Tuning a nanobody against aspartate 1-decarboxylase

The surface this nanobody covers on aspartate 1-decarboxylase is a patch of strands and loops, where small residues sit among charged side chains and a tyrosine. All structures and binding outcomes here come from computational prediction rather than measurement.

Target sequence: MQRIMLRAKLHRVTVTEADLHYEGSCGIDEDLLDAAGMREFERIELYNVTNGERFDTYIIKAARGSGAISLNGAAARRAQVGDLLIICTYGPMSEEQSAAHKPQVVLVDDANRVKEIRKFPA

Starting nanobody: ELQLVESGGGLVQAGGSLTVSCAASGRVSPFHISGWSRQAPGKERELVAVIFSLGVIRYADTVKGRFTISRDNAKNTLYLQMNSLKPEDTAMYYCAASENNYGEFTYWGQGTQVTVSG

Numbering runs sequentially along each chain, without an antibody scheme. Mutations are always in the binder, and their contact partners always belong to the target. At the start, the binder's CDR1 touches target Y22, while CDR2 lies across target T16, E17, S66 and A68 and reaches A111 and R113. CDR3 covers target Y22, I60, K61, A63, S70 and N72.

Trial 1. With L54A in CDR2 and E104Q in CDR3, predicted affinity increases. E104 forms a salt bridge with target K61 but sits near the negatively charged E30. Neutral Q104 hydrogen bonds to E30 and the A62 backbone while still touching K61, and A54 gains a backbone hydrogen bond to E17. Relieving repulsion plausibly outweighs losing the salt bridge, though either mutation could contribute. Both enter the running best.

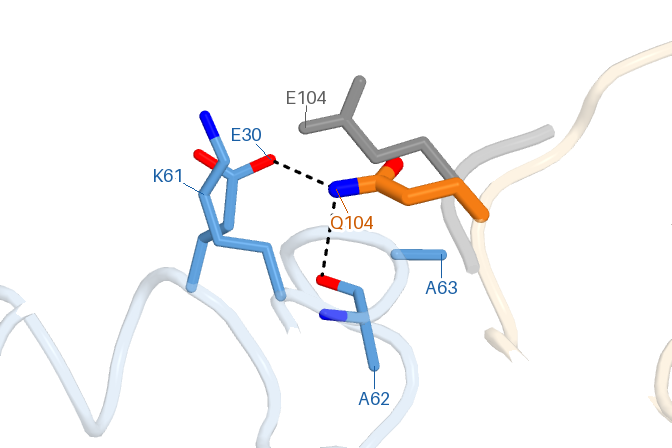
E104Q beside target E30, K61 and A62, with the old side chain gray, the new one orange and target residues blue. In every panel, a dashed line is a polar contact in that particular model; some don't hold up in repeat predictions, and the text doesn't count them.

Trial 2. Carrying A54N and N101L, the binder is expected to attach far less firmly. In the running best, A54 bonds to target E17, and N101 in CDR3 rests against Y22 and N72. Leucine may suit those polar groups poorly, but the variant cannot be placed reliably, so there are no new contacts to check. Neither mutation is kept.

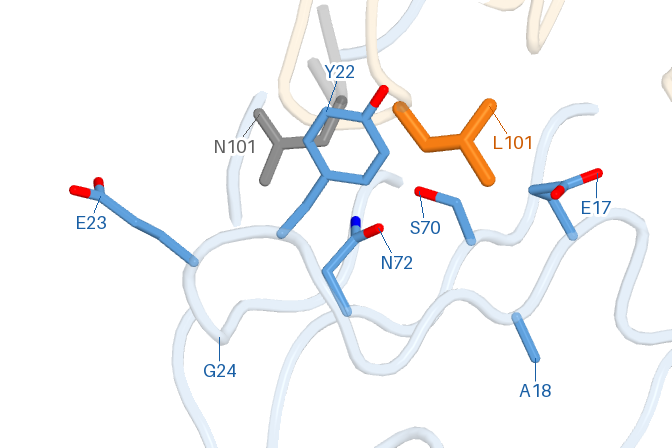
N101L among target E17, Y22, S70 and N72.

Trial 3. Modelled binding with F52N, N100Q and G103Y worsens sharply, and all three are dropped. F52 in CDR2 spreads its ring over target T16, E17, S66 and A68. In CDR3, N100 grazes Y22 and G103 pairs backbones with A63. Losing the ring is a reasonable suspect, but with no dependable binding arrangement, blame cannot be assigned.

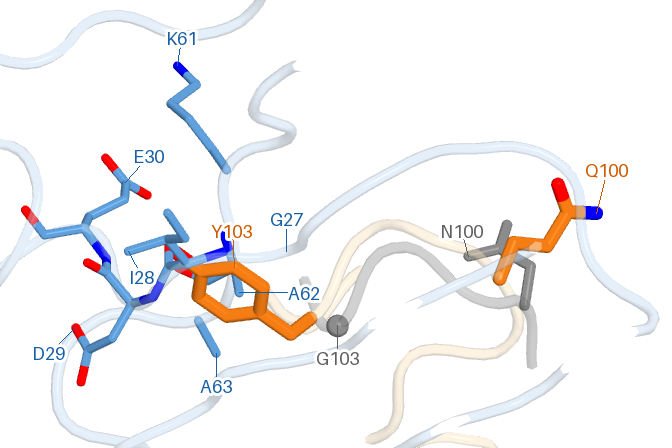
G103Y and N100Q laid onto the earlier design's pose, near target G27, E30, K61 and A63.

Trial 4. With S53F and N101D introduced, computed affinity falls. F53 in CDR2 keeps the backbone hydrogen bond to target E17 but loses the one made by serine's hydroxyl, and binder F52 slips off E17. D101 still touches Y22, yet brings negative charge close to E17 and D19. That repulsion probably contributes. The running best stands.

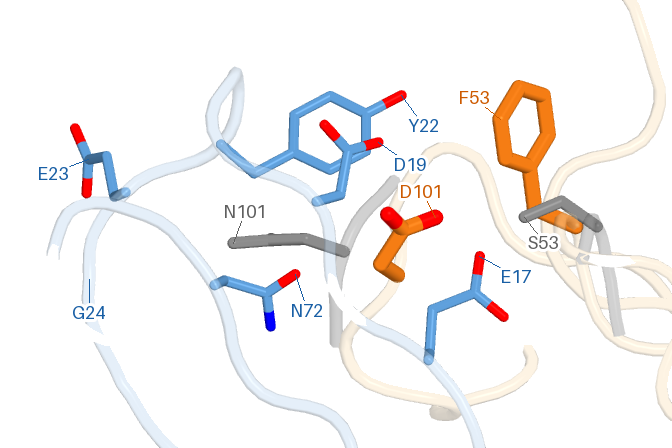
N101D and S53F near target E17, D19 and Y22.

Trial 5. Given F52H, S53N and R58K, all in CDR2, affinity is predicted to decrease greatly. H52 still touches target T16 and A68, but trades packing against E17 and S66 for a hydrogen bond to the S66 backbone. N53 only brushes E17, where serine was hydrogen bonded, while K58 preserves the A111 contact. Binder Q104 also exchanges its bond to E30 for one to the K61 backbone. A looser fit around E17 may explain the loss, and the set is discarded.

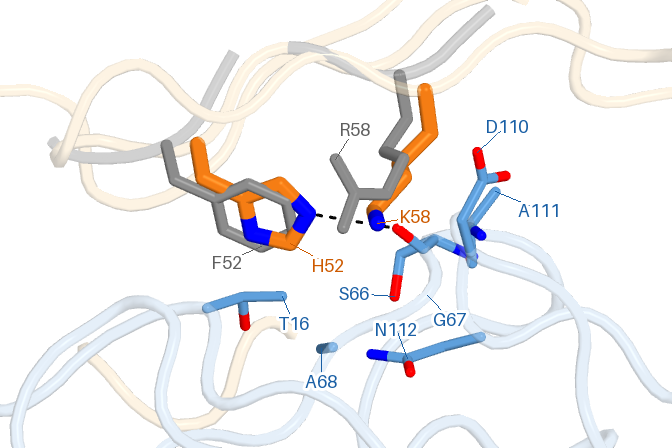
F52H and R58K with target T16, S66, A68 and A111.

Trial 6. Carrying F52I and N100V, the binder is modelled as attaching much less firmly, and no trustworthy complex emerges. N100 has only a glancing contact with target Y22 to lose, so suspicion falls on position 52. Isoleucine is hydrophobic, but its branched shape may be a poor substitute for a flat ring. Both are rejected.

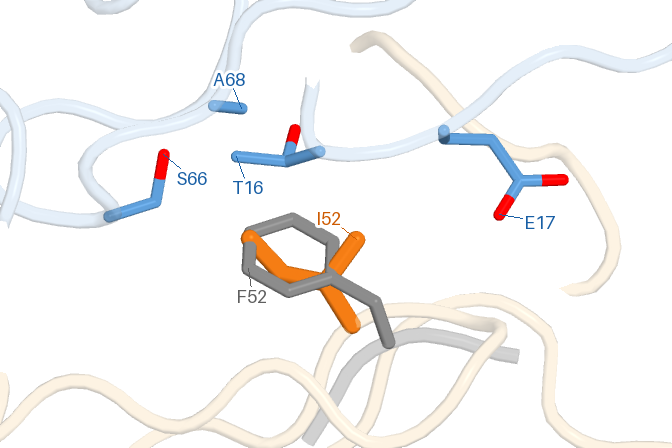
F52I facing target T16, E17, S66 and A68.

Trial 7. Predicted binding with V50I and F52I worsens greatly, again without a reliable placement, so nothing is kept. V50 in CDR2 normally sits against target S66, alongside binder F52. Two large losses sharing F52I strengthen the case for the ring, though neither tests it alone.

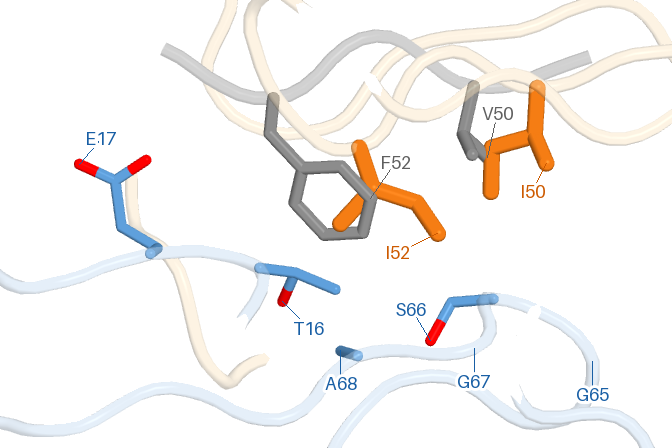
F52I and V50I beside target T16, G65, S66 and A68.

Trial 8. With H32I, S53Y and Q104D introduced, expected affinity falls. H32 in CDR1 touches target D19 and Y22, whereas I32 finds no lasting partner. Y53 gives up the hydrogen bonds to E17. D104 loses glutamine's contacts with E30, K61 and A62, plausibly because it is shorter and repelled by E30. Any of these losses could matter, and the running best is unchanged.

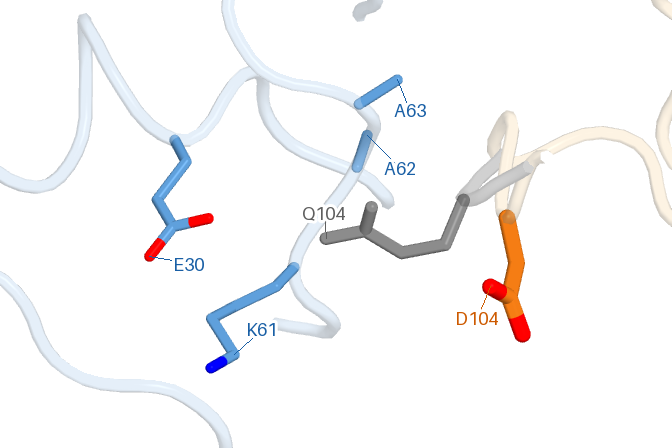
Q104D near target E30, K61 and A62.

Trial 9. Given N100R and G103F, affinity is expected to increase. F103 retains glycine's backbone bond to target A63 and adds a ring against G27, I60, A62, S70 and N72. R100 settles against Y22, which asparagine only skimmed. Neighbouring binder residues 101, 102 and 104 each give up some packing, but the newly covered surface apparently more than compensates. Both mutations join the running best.

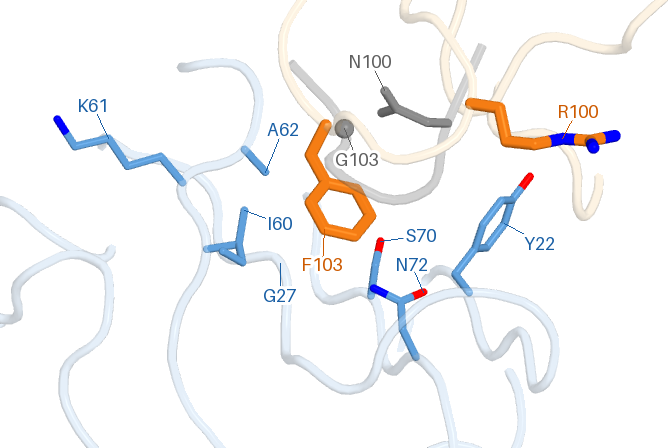
G103F and N100R with target Y22, G27, I60, S70 and N72.

Trial 10. Carrying V56T, Q104L and F105L, the binder is predicted to attach less firmly. T56 in CDR2 loses valine's contact with target T16, and binder residues 32 and 54 lose interactions with E17. L104 touches K61 but cannot hydrogen bond to E30, while L105 still meets A63. The lost packing and hydrogen bonds are both plausible costs. None of the three is retained.

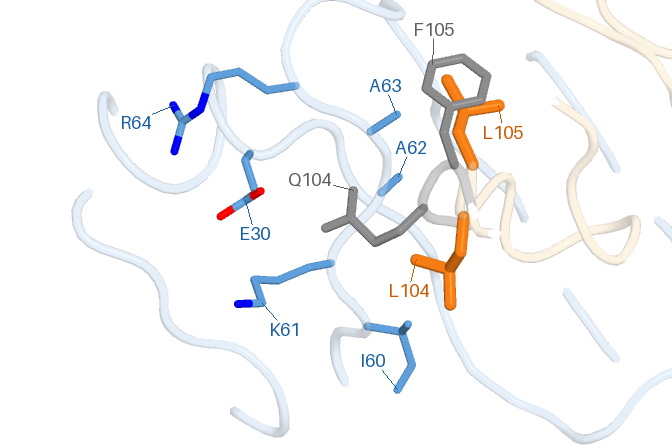
Q104L and F105L beside target E30, K61 and A63.

Trial 11. Computed binding with F103D and Q104L worsens. D103 keeps the backbone bond to target A63 and adds a hydrogen bond to S70, but no longer covers G27, I60 or N72. L104 again forfeits the E30 bond. The new polar contact seems insufficient to repay these losses, and the pair is dropped.

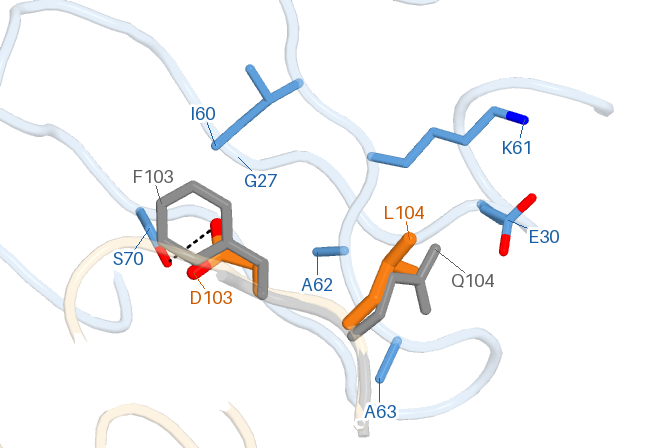
F103D and Q104L among target G27, E30, I60 and S70.

Trial 12. With F52G, A54L and R100N introduced, modelled affinity falls. Glycine abandons the ring's packing against target T16, S66 and A68. L54 touches V81 instead of bonding to E17, and N100 still meets Y22. The nanobody shifts, pulling its F103 off target G27 and I60. Binder K64 gains a salt bridge to target D110, but binder D61 approaches the like-charged target D109. This suggests that F52 helps seat the whole binder. The running best stays.

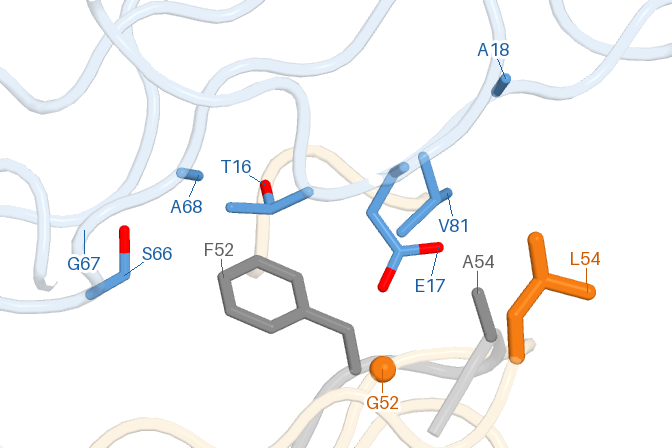
F52G and A54L near target T16, E17, S66 and V81.

Trial 13. Given V50Y and Y59N in CDR2, predicted affinity decreases steeply. Y50 adds hydrogen bonds to the backbone of target G65 and S66, and N59 keeps the backbone bond to R113. However, binder F52 and framework residue L47 both lose contact with S66. The bulky tyrosine may crowd them away, though the contacts hardly explain so large a drop. Neither is kept.

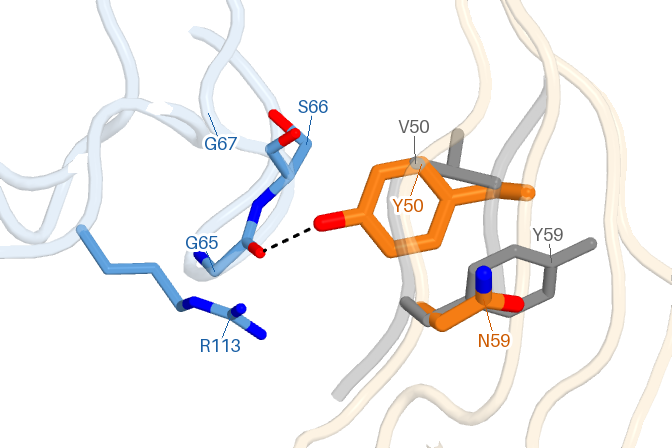
V50Y and Y59N with target G65, S66 and R113.

Trial 14. Carrying F52P, Y59W and R100T, the binder is expected to attach far less firmly. The original residues cover target T16, S66 and A68, bond to R113 and lean on Y22, respectively. Proline removes the aromatic ring and may distort CDR2, but without a credible complex this remains a guess. All three are discarded.

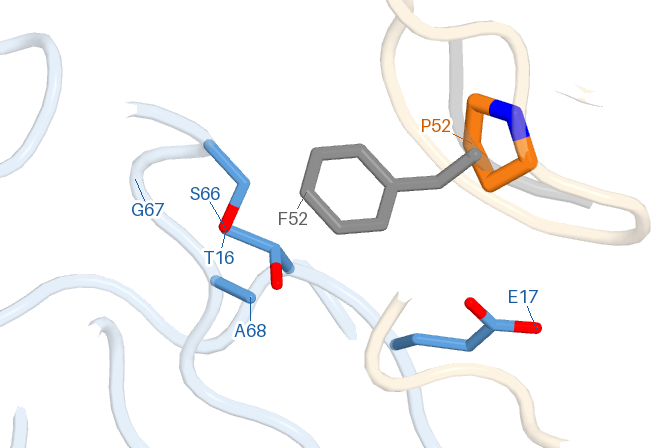
F52P facing target T16, E17, S66 and A68.

Trial 15. Predicted binding with H32R, S98I and T106N improves. H32 simply rests against target E17, whereas R32 forms a salt bridge with it, lies against Y22 and hydrogen bonds to S70 and N72. Arginine's reach and positive charge appear well matched to this acidic, polar patch. In CDR3, previously uninvolved position 98 now grazes A63, and 106 still has no steady partner. Binder residues 50, 54 and 56 lose some contacts. H32R offers the clearest explanation but is not isolated, and all three carry forward.

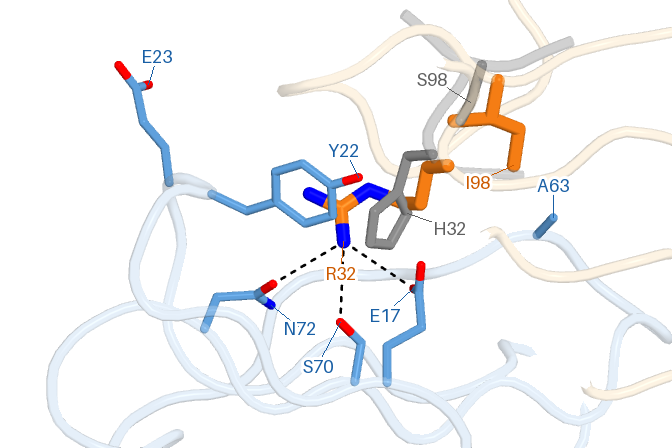
H32R and S98I with target E17, Y22, A63, S70 and N72.

Trial 16. With A54M, R100M and Q104L introduced, computed affinity falls. M54 adds target E17 to alanine's V81 contact as binder F52 loses E17, and M100 stays against Y22. L104 touches A62 but sacrifices hydrogen bonds to E30 and the K61 backbone. That loss is a likely cause, consistent with the earlier Q104L variants. The set is rejected.

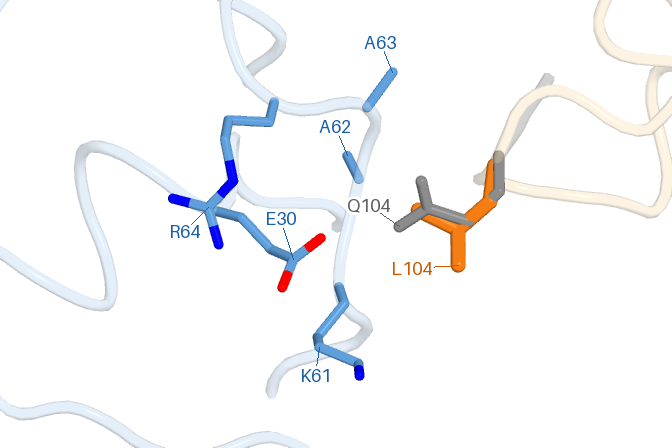
Q104L beside target E30, K61 and A62.

Trial 17. Given S53L and Y59I, affinity is predicted to stay about the same. By now S53 only brushes target E17, so little seems lost when leucine makes no steady contact. I59 preserves the bond to R113, which uses the binder's backbone and so does not require tyrosine. The running best is retained.

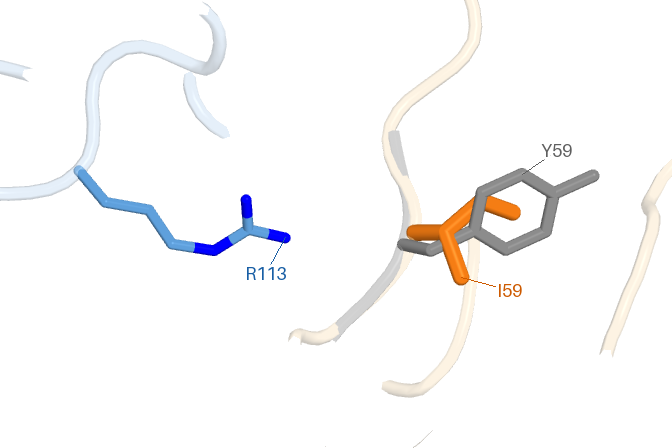
Y59I next to target R113.

The overall best is the design from trial 15, carrying H32R, L54A, S98I, N100R, G103F, E104Q and T106N. It is predicted to bind far better than the start, with moderate confidence in the modelled interface.

Final sequence: ELQLVESGGGLVQAGGSLTVSCAASGRVSPFRISGWSRQAPGKERELVAVIFSAGVIRYADTVKGRFTISRDNAKNTLYLQMNSLKPEDTAMYYCAAIERNYFQFNYWGQGTQVTVSG

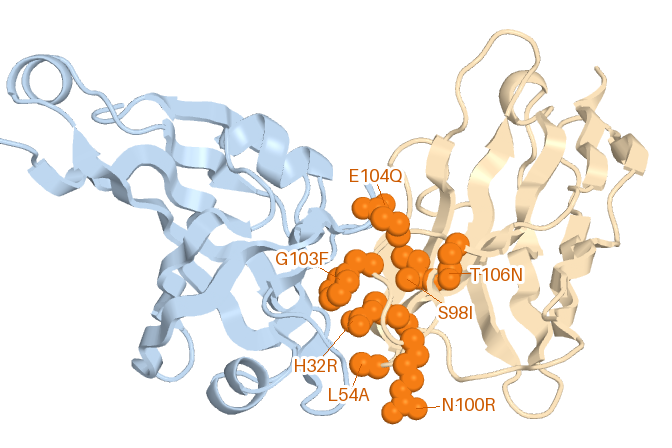
The final complex, with the target pale blue, the binder pale orange and side chains that differ from the start as orange spheres.

Because mutations were tested in groups, preferences at single positions are inferences. The predictions favor two phenylalanines on the binder: F52 over target T16, E17, S66 and A68, and F103 against target G27, I60 and N72. Around them, they favor arginine at 32 to pair with target E17, a neutral hydrogen-bonding glutamine at 104 for target E30, and a side chain such as arginine at 100 to rest on target Y22. Binder positions 53 and 59 tolerate leucine and isoleucine in the final setting. The predictions argue against replacing F52, enlarging V50, putting leucine at 104, or placing acidic residues at binder positions 101, 103 or 104.